# Designing a minibinder for a clostridial DUF721 domain

The target is a DUF721 domain-containing protein from Clostridia.

Target sequence: MSIKKTNESVDSIDIMRISQELILKNRTVYKHLAADIPVQQILDEIIPGLIKLYKDHVVQIVQFKSDLAYINLAVLFDDSYTLTMHQSKIGKSRKLMRAINEKYGPATLTIINYRYDDVQDPEKNSTHLYKARSGKAIWTRKETEENNHE

Starting binder: SEEEAEEAKLAAKKEELRKIKAKVKKSKGGDPAIKAKLLSDLSFVLEHSESIEEFDSLMGWLEDLMKQFEASA

The predicted pose of the binder on its target:
């Protein structure tokens, strides 16, 4: 009862996954070491596209540090943004991100979407909220004309 | 591998969310419109989350909607 077929099958799958992981890690490291990634140019390309896609639902865009990519953006939404809206828009958002990664190399840009109130809530303690919370706001929504009710 | 560990963590998070979805589906009471929206949003997160980061970020919307559903009961 000591020999299991699953152990033999797992060995070949593990080797393939290990090889793929090493290739991905090496590419990411080489991109960060070998390339002068034009961060501001990429931000100038992607931020207008995100605002056009999400419009008045976005409160802030924050750049944070993470191993996910060279440039990591958190898009922070107000309470008017729903998962139903997100489902209709996530394909376009991923297309924008993929275009950057095709142009500048894999793992250049990642975009994560958060509720603004979650990021601001000190009672919420997930690791991802801490990363977004500690990031630098690079775009902030301006006060709208609705506030000029006169 | 690190990728395998990340995939296993995501799969475990999704399995816990599937248990939550099953409990919501079986629940009695609550606003039926909120229930339907919650089940739809649970399915979206389960089907479309591609990383732990994306899953965790979307959970904020689900938790808020779950609180609304429970309050409507």
């Amino acid at each position: 009862m000591s020999i299991k077929k699953t152990n033999e099958s797992v060995d070949s799958i593990d080797i393939m996954r290990i090889s793929q992981e090493l290739i991905l890690k090496n590419r990411t490291v080489y991109k960060h070491l070998a390339a002068d990634i034009p961060v501001q140019q990429i931000l100038d390309e992607i931020i207008p596209g995100l605002i056009k896609l999400y419009k008045d639902h976005v409160v802030q865009i924050v750049q944070f540090k993470s191993d996910l990519a060279y440039i990591n953006l958190a898009v922070l939404f107000d309470d008017s943004y729903t998962l139903t809206m997100h489902q209709s828009k996530i394909g376009k958002s991923r297309k924008l991100m993929r275009a950057i990664n095709e142009k500048y190399g894999p793992a250049t840009l990642t975009i994560i979407n958060y509720r603004y109130d979650d990021v601001q809530d000190p009672e919420k303690n997930s690791t991802h909220l801490y990363k977004a919370r500690s990031g630098k706001a690079i775009w902030t929504r301006k006060e709208t004309e609705e506030n000029n009710h006169e | 591998s690190e990728e395998e560990a990340e995939e296993a963590k995501l799969a475990a998070k999704k399995e816990e969310l599937r248990k939550i979805k099953a409990k919501v589906k079986k629940s009695k009471g609550g606003d039926p419109a909120i229930k339907a929206k919650l089940l739809s949003d649970l399915s979206f997160v389960l089907e479309h989350s591609e990383s732990i980061e994306e899953f965790d970020s979307l959970m904020g919307w689900l938790e808020d909607l779950m609180k609304q559903f429970e309050a409507s009961a």

All structures and binding effects described here are computed, not measured.

## Around target R94 and L83

What happens with E3->Q and E50->A, given that binder E3 only grazes target L24, while loop residue E50 forms a salt bridge with target R94? Predicted binding is weaker than for the starting design, which remains the reference. Neither new residue holds a steady contact. The lost charge pair is the likelier cause, although binder D56 gains packing against target H128.

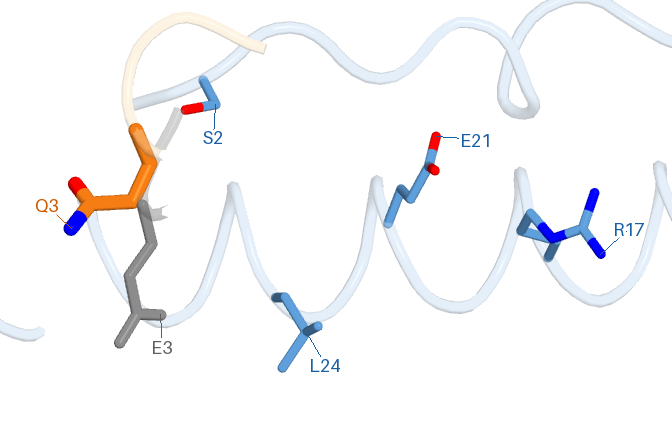
E3->Q near target R17, E21 and L24, with the old side chain gray, the new one orange and target residues blue. These views use one predicted model apiece and draw its polar contacts as dashes; the description keeps to bonds found in a majority of the models.

Binder E2 has no steady contact, V45 brushes target L83, and E54 also pairs with target R94. How do E2->R, V45->A and E54->K fare together? The candidate is far inferior by the score, and no reliable pose emerges. Lysine at 54 plausibly turns attraction to the arginine into repulsion.

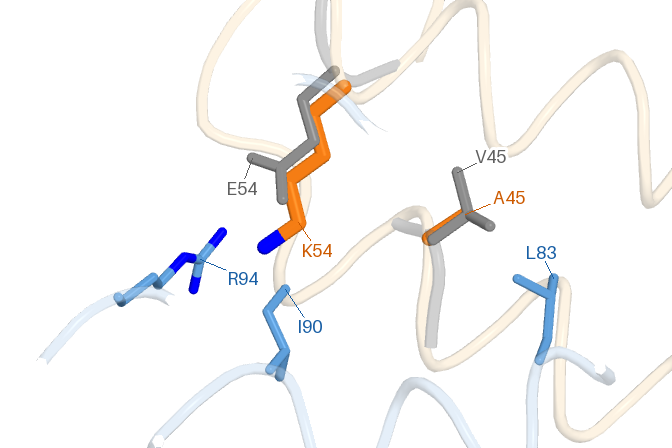
E54->K and V45->A on the reference pose, with target L83, I90 and R94.

What about E2->H with W61->E? In helix 3, binder W61 lies against target F77, Y81, L83 and N113 through R115, and hydrogen-bonds to the Y81 backbone. Predicted affinity decreases sharply, leaving the binder's position uncertain. A short, charged side chain probably cannot replace the broad aromatic ring.

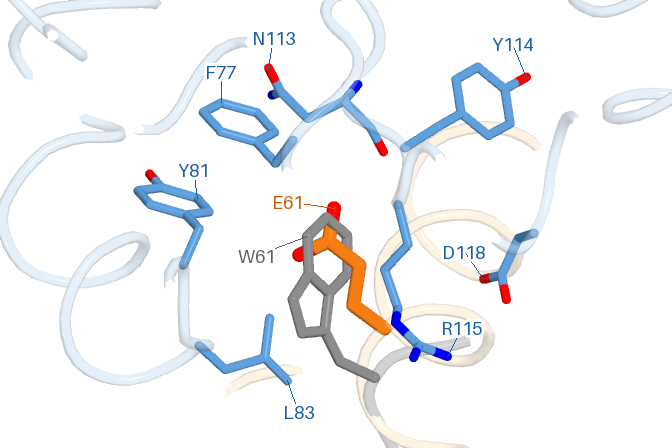
W61->E on the reference pose, with target F77, Y81, L83 and R115.

In helix 2, binder D41 rests against target L83. What follows from D41->H, together with E3->R at the lightly touching position 3? This is expected to be a much weaker binder, with no dependable placement. Histidine may crowd the site, but the contacts do not settle the cause.

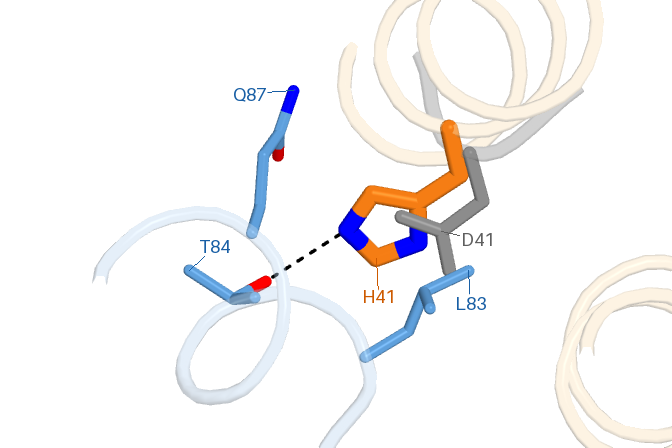
D41->H beside target L83, T84 and Q87.

How does the binder respond to E2->D, away from any steady contact, and K37->E, where the lysine skims target T82 and T84? Predicted binding is about the same, and the reference stays. E37 still skims T84, while binder D41 gains a hydrogen bond to target Q87 and D56 meets target H128. These peripheral positions seem tolerant, even of charge reversal at 37.

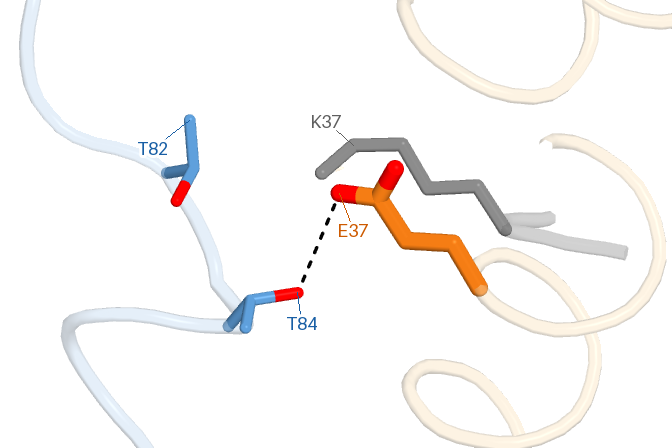
K37->E beside target T82 and T84.

Binder F44 nestles among target L83, H86, Q87 and I90. What comes of F44->I, combined with D41->N beside L83 and W61->R at the tryptophan site? Predicted binding is far weaker, and no convincing complex forms. Removing both aromatic rings probably strips away much of the nonpolar interface.

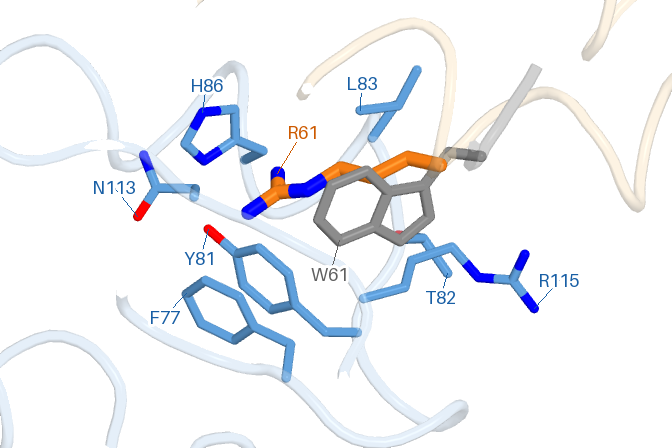
W61->R on the reference pose, with target F77, Y81, L83 and R115.

## Helix 3 and the preceding loop

Binder E53 lies against target L68 and H128, and D64 against target R115. What do E53->M and D64->K bring? Predicted affinity increases, making this candidate the reference. M53 packs against target L68 and I112, a setting that plausibly suits an uncharged side chain. K64 forms a salt bridge with target D79, though it sits near the like-charged R115. Binder E63 also pairs with target K124, while G60 loses its backbone hydrogen bond to R115. Either substitution could account for the gain.

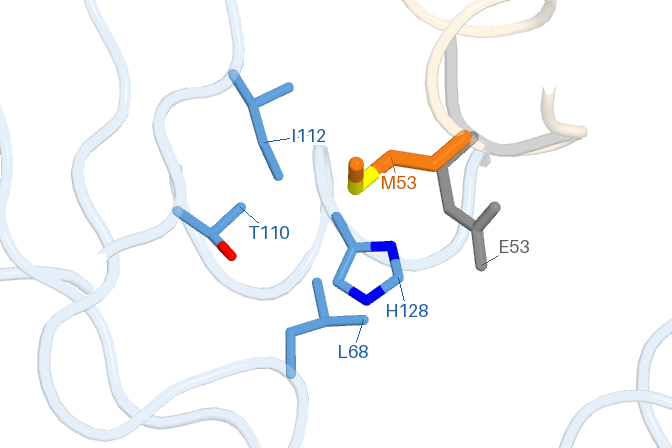
E53->M with target L68, I112 and H128, the old binder overlaid on the new pose.

How do M53->L, beside target L68 and I112, and L62->E, where binder leucine meets target L83, compare? The candidate is far inferior by the score and has no trustworthy pose. Since the first substitution is conservative, the charge placed beside nonpolar L83 is the stronger suspect.

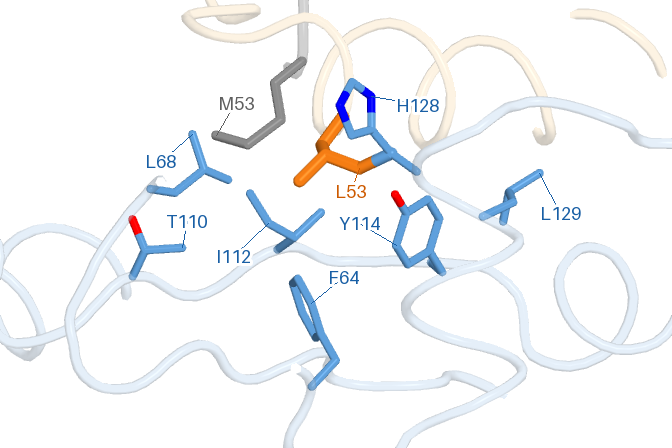
M53->L among target F64, L68, I112 and H128.

Neither binder S49, in the loop, nor L65, in helix 3, touches the target steadily. What is the effect of S49->T with L65->G? Predicted binding is stronger, and both substitutions enter the reference. T49 just reaches target R94, G65 has no steady contact, and binder L58 now packs against target H86. A subtle repositioning may help, but these contacts explain little.

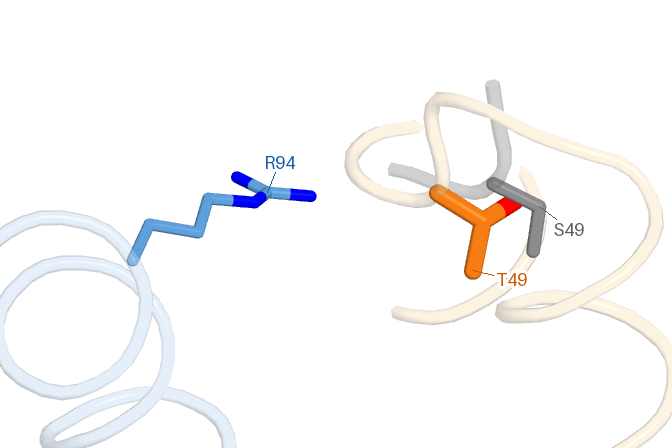
S49->T beside target R94.

What if D41->F replaces the binder's contact with target L83, while E63->R replaces its salt-bridge partner for target K124? Predicted affinity decreases greatly. The binder adopts a different pose, with F41 grazing target M16 and L68 and R63 making no steady contact. Bulk at 41 or repulsion from K124 could disfavor the earlier arrangement.

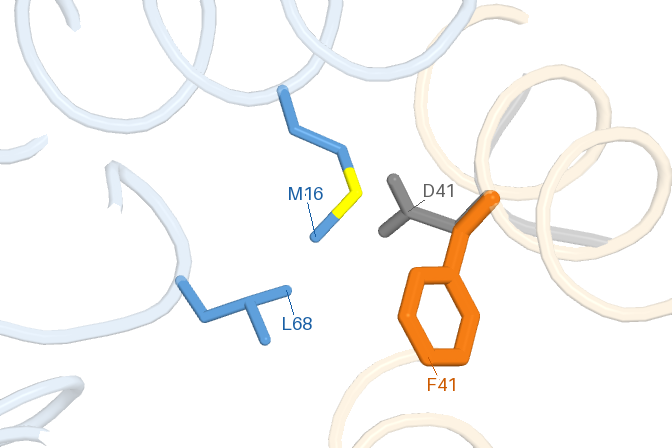
D41->F with target M16 and L68, the old binder overlaid on the new pose.

Where does the pair W61->L and E63->W lead, altering both the ring beside target Y81 and the glutamate paired with target K124? The result is expected to be a weaker binder. It docks differently, with L61 against target L68 and W63 against target R98. Leucine is nonpolar, but probably too small for the tryptophan site, and its side chain cannot hydrogen-bond.

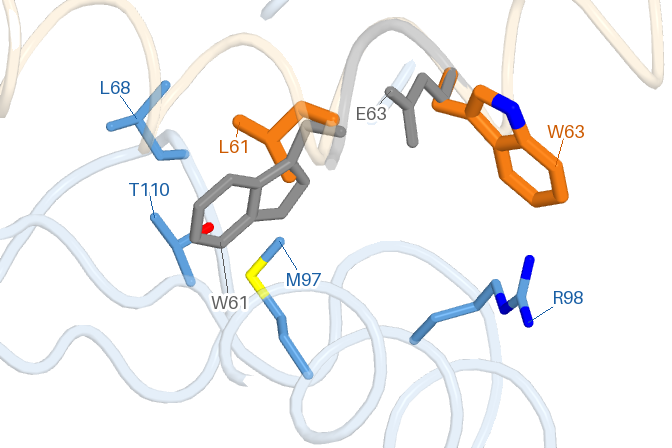
W61->L and E63->W with target L68 and R98, the old binder overlaid on the new pose.

## Between target helix and strand

Binder S57 hydrogen-bonds to the backbone of target N113 and touches Y114. How does S57->L do alongside F44->M, in the target L83 patch, and E50->P, at an R94 salt bridge? Predicted binding is much weaker. The pose shifts, and L57 reaches target F77, Y81 and N113 through R115. However, M44 keeps only L83 and Q87, and both P50 and binder H48 let go of R94. The leucine may wedge the binder away from its other contacts.

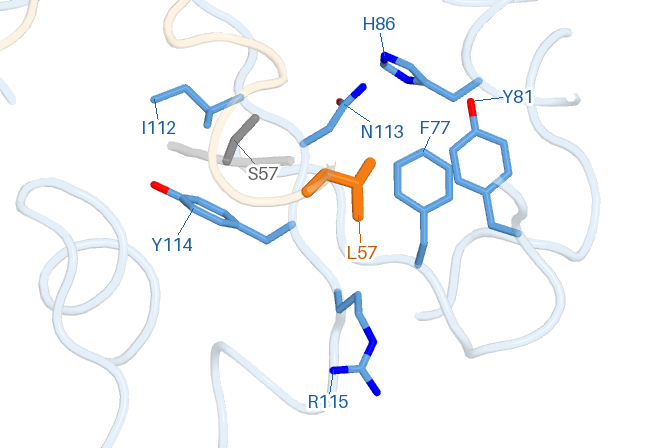
S57->L among target F77, Y81, N113, Y114 and R115.

What results from S57->F at that same N113 contact, paired with E54->K at the salt bridge to target R94? Predicted affinity falls steeply, with no credible pose. Crowding at 57 and repulsion at 54 would each fit the earlier candidates, and this pair cannot separate them.

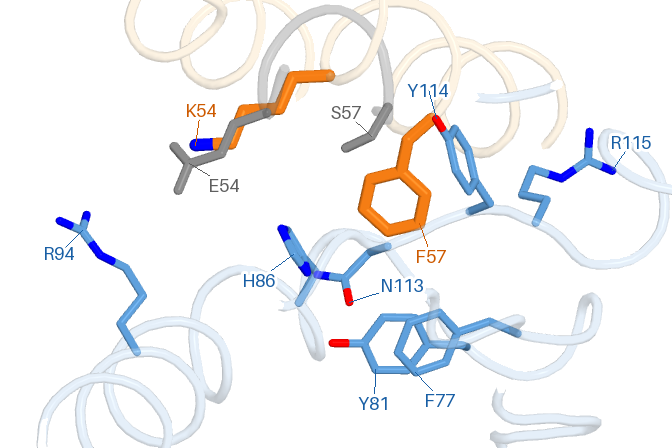
S57->F and E54->K with target Y81, R94, N113 and Y114.

Binder H48 hydrogen-bonds to target R94 through its backbone. What about H48->W, with W61->V at the contact with target F77 and Y81? The candidate is far inferior by the score, and its placement is unresolved. Valine likely leaves the tryptophan site underfilled, so little can be learned about position 48.

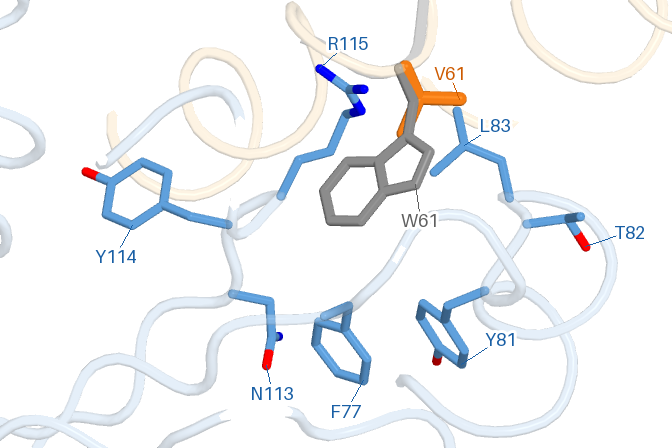
W61->V on the reference pose, with target F77, Y81, L83 and R115.

How does H48->M, at that backbone bond to target R94, fare with K25->E and I52->V, two binder positions without steady contacts? This is expected to be a stronger binder and becomes the reference. M48 preserves the bond, while E25 and V52 remain out of steady contact. Binder M53 gains target F64 and D56 gains target H128, though L58 loses target L83. Helix 3 may sit more favorably, but no single substitution can be credited.

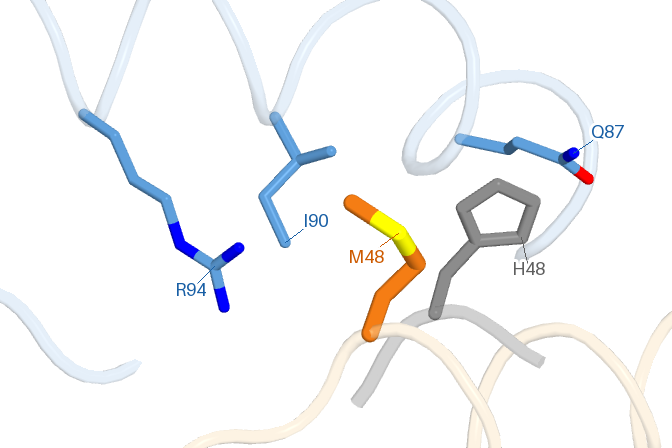
H48->M beside target Q87, I90 and R94.

Binder M53 now touches target F64, L68, I112 and H128, and S57 still bonds to target N113. What do M53->A and S57->G do? Predicted binding is essentially unchanged, so neither is kept. A53 retains I112 and H128, and G57 only brushes N113 and Y114. Binder L58 regains target L83 as D56 loses H128. Apparently neither methionine's bulk nor serine's hydroxyl is essential.

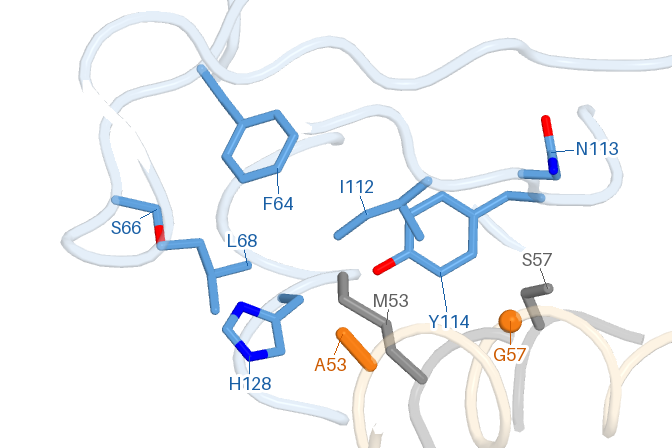
M53->A and S57->G with target F64, L68, I112, N113 and Y114.

## What the target asks of a binder

The best design carries K25->E, H48->M, S49->T, I52->V, E53->M, D64->K and L65->G. Its predicted binding is far stronger than the starting design's, and its interface is modelled with confidence.

Final binder: SEEEAEEAKLAAKKEELRKIKAKVEKSKGGDPAIKAKLLSDLSFVLEMTESVMEFDSLMGWLEKGMKQFEASA

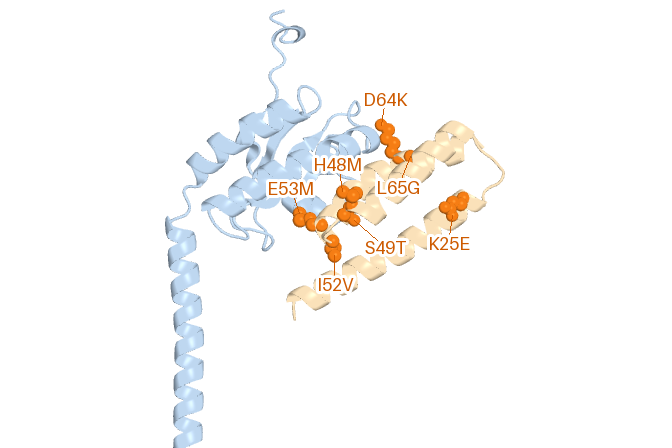
The final complex, with the target pale blue, the binder pale orange and substituted side chains as orange spheres.

The predictions favor a nonpolar center around target L83, built from binder F44, W61 and L62. Tryptophan at 61 offers both a broad ring and a hydrogen bond, and every candidate replacing it ranks lower. Acidic residues at binder 50 and 54 suit target R94, which also bonds to the backbone at 48. Elsewhere on the binder, the predictions favor an uncharged residue at 53 and a small one at 57, with aspartate retained at 41 and lysine at 64 facing target D79.

They argue against positive charge at binder 54, negative charge at 62, bulk at 41 or 57, and loss of the aromatic rings. Because the substitutions come in groups, each of these preferences remains an inference.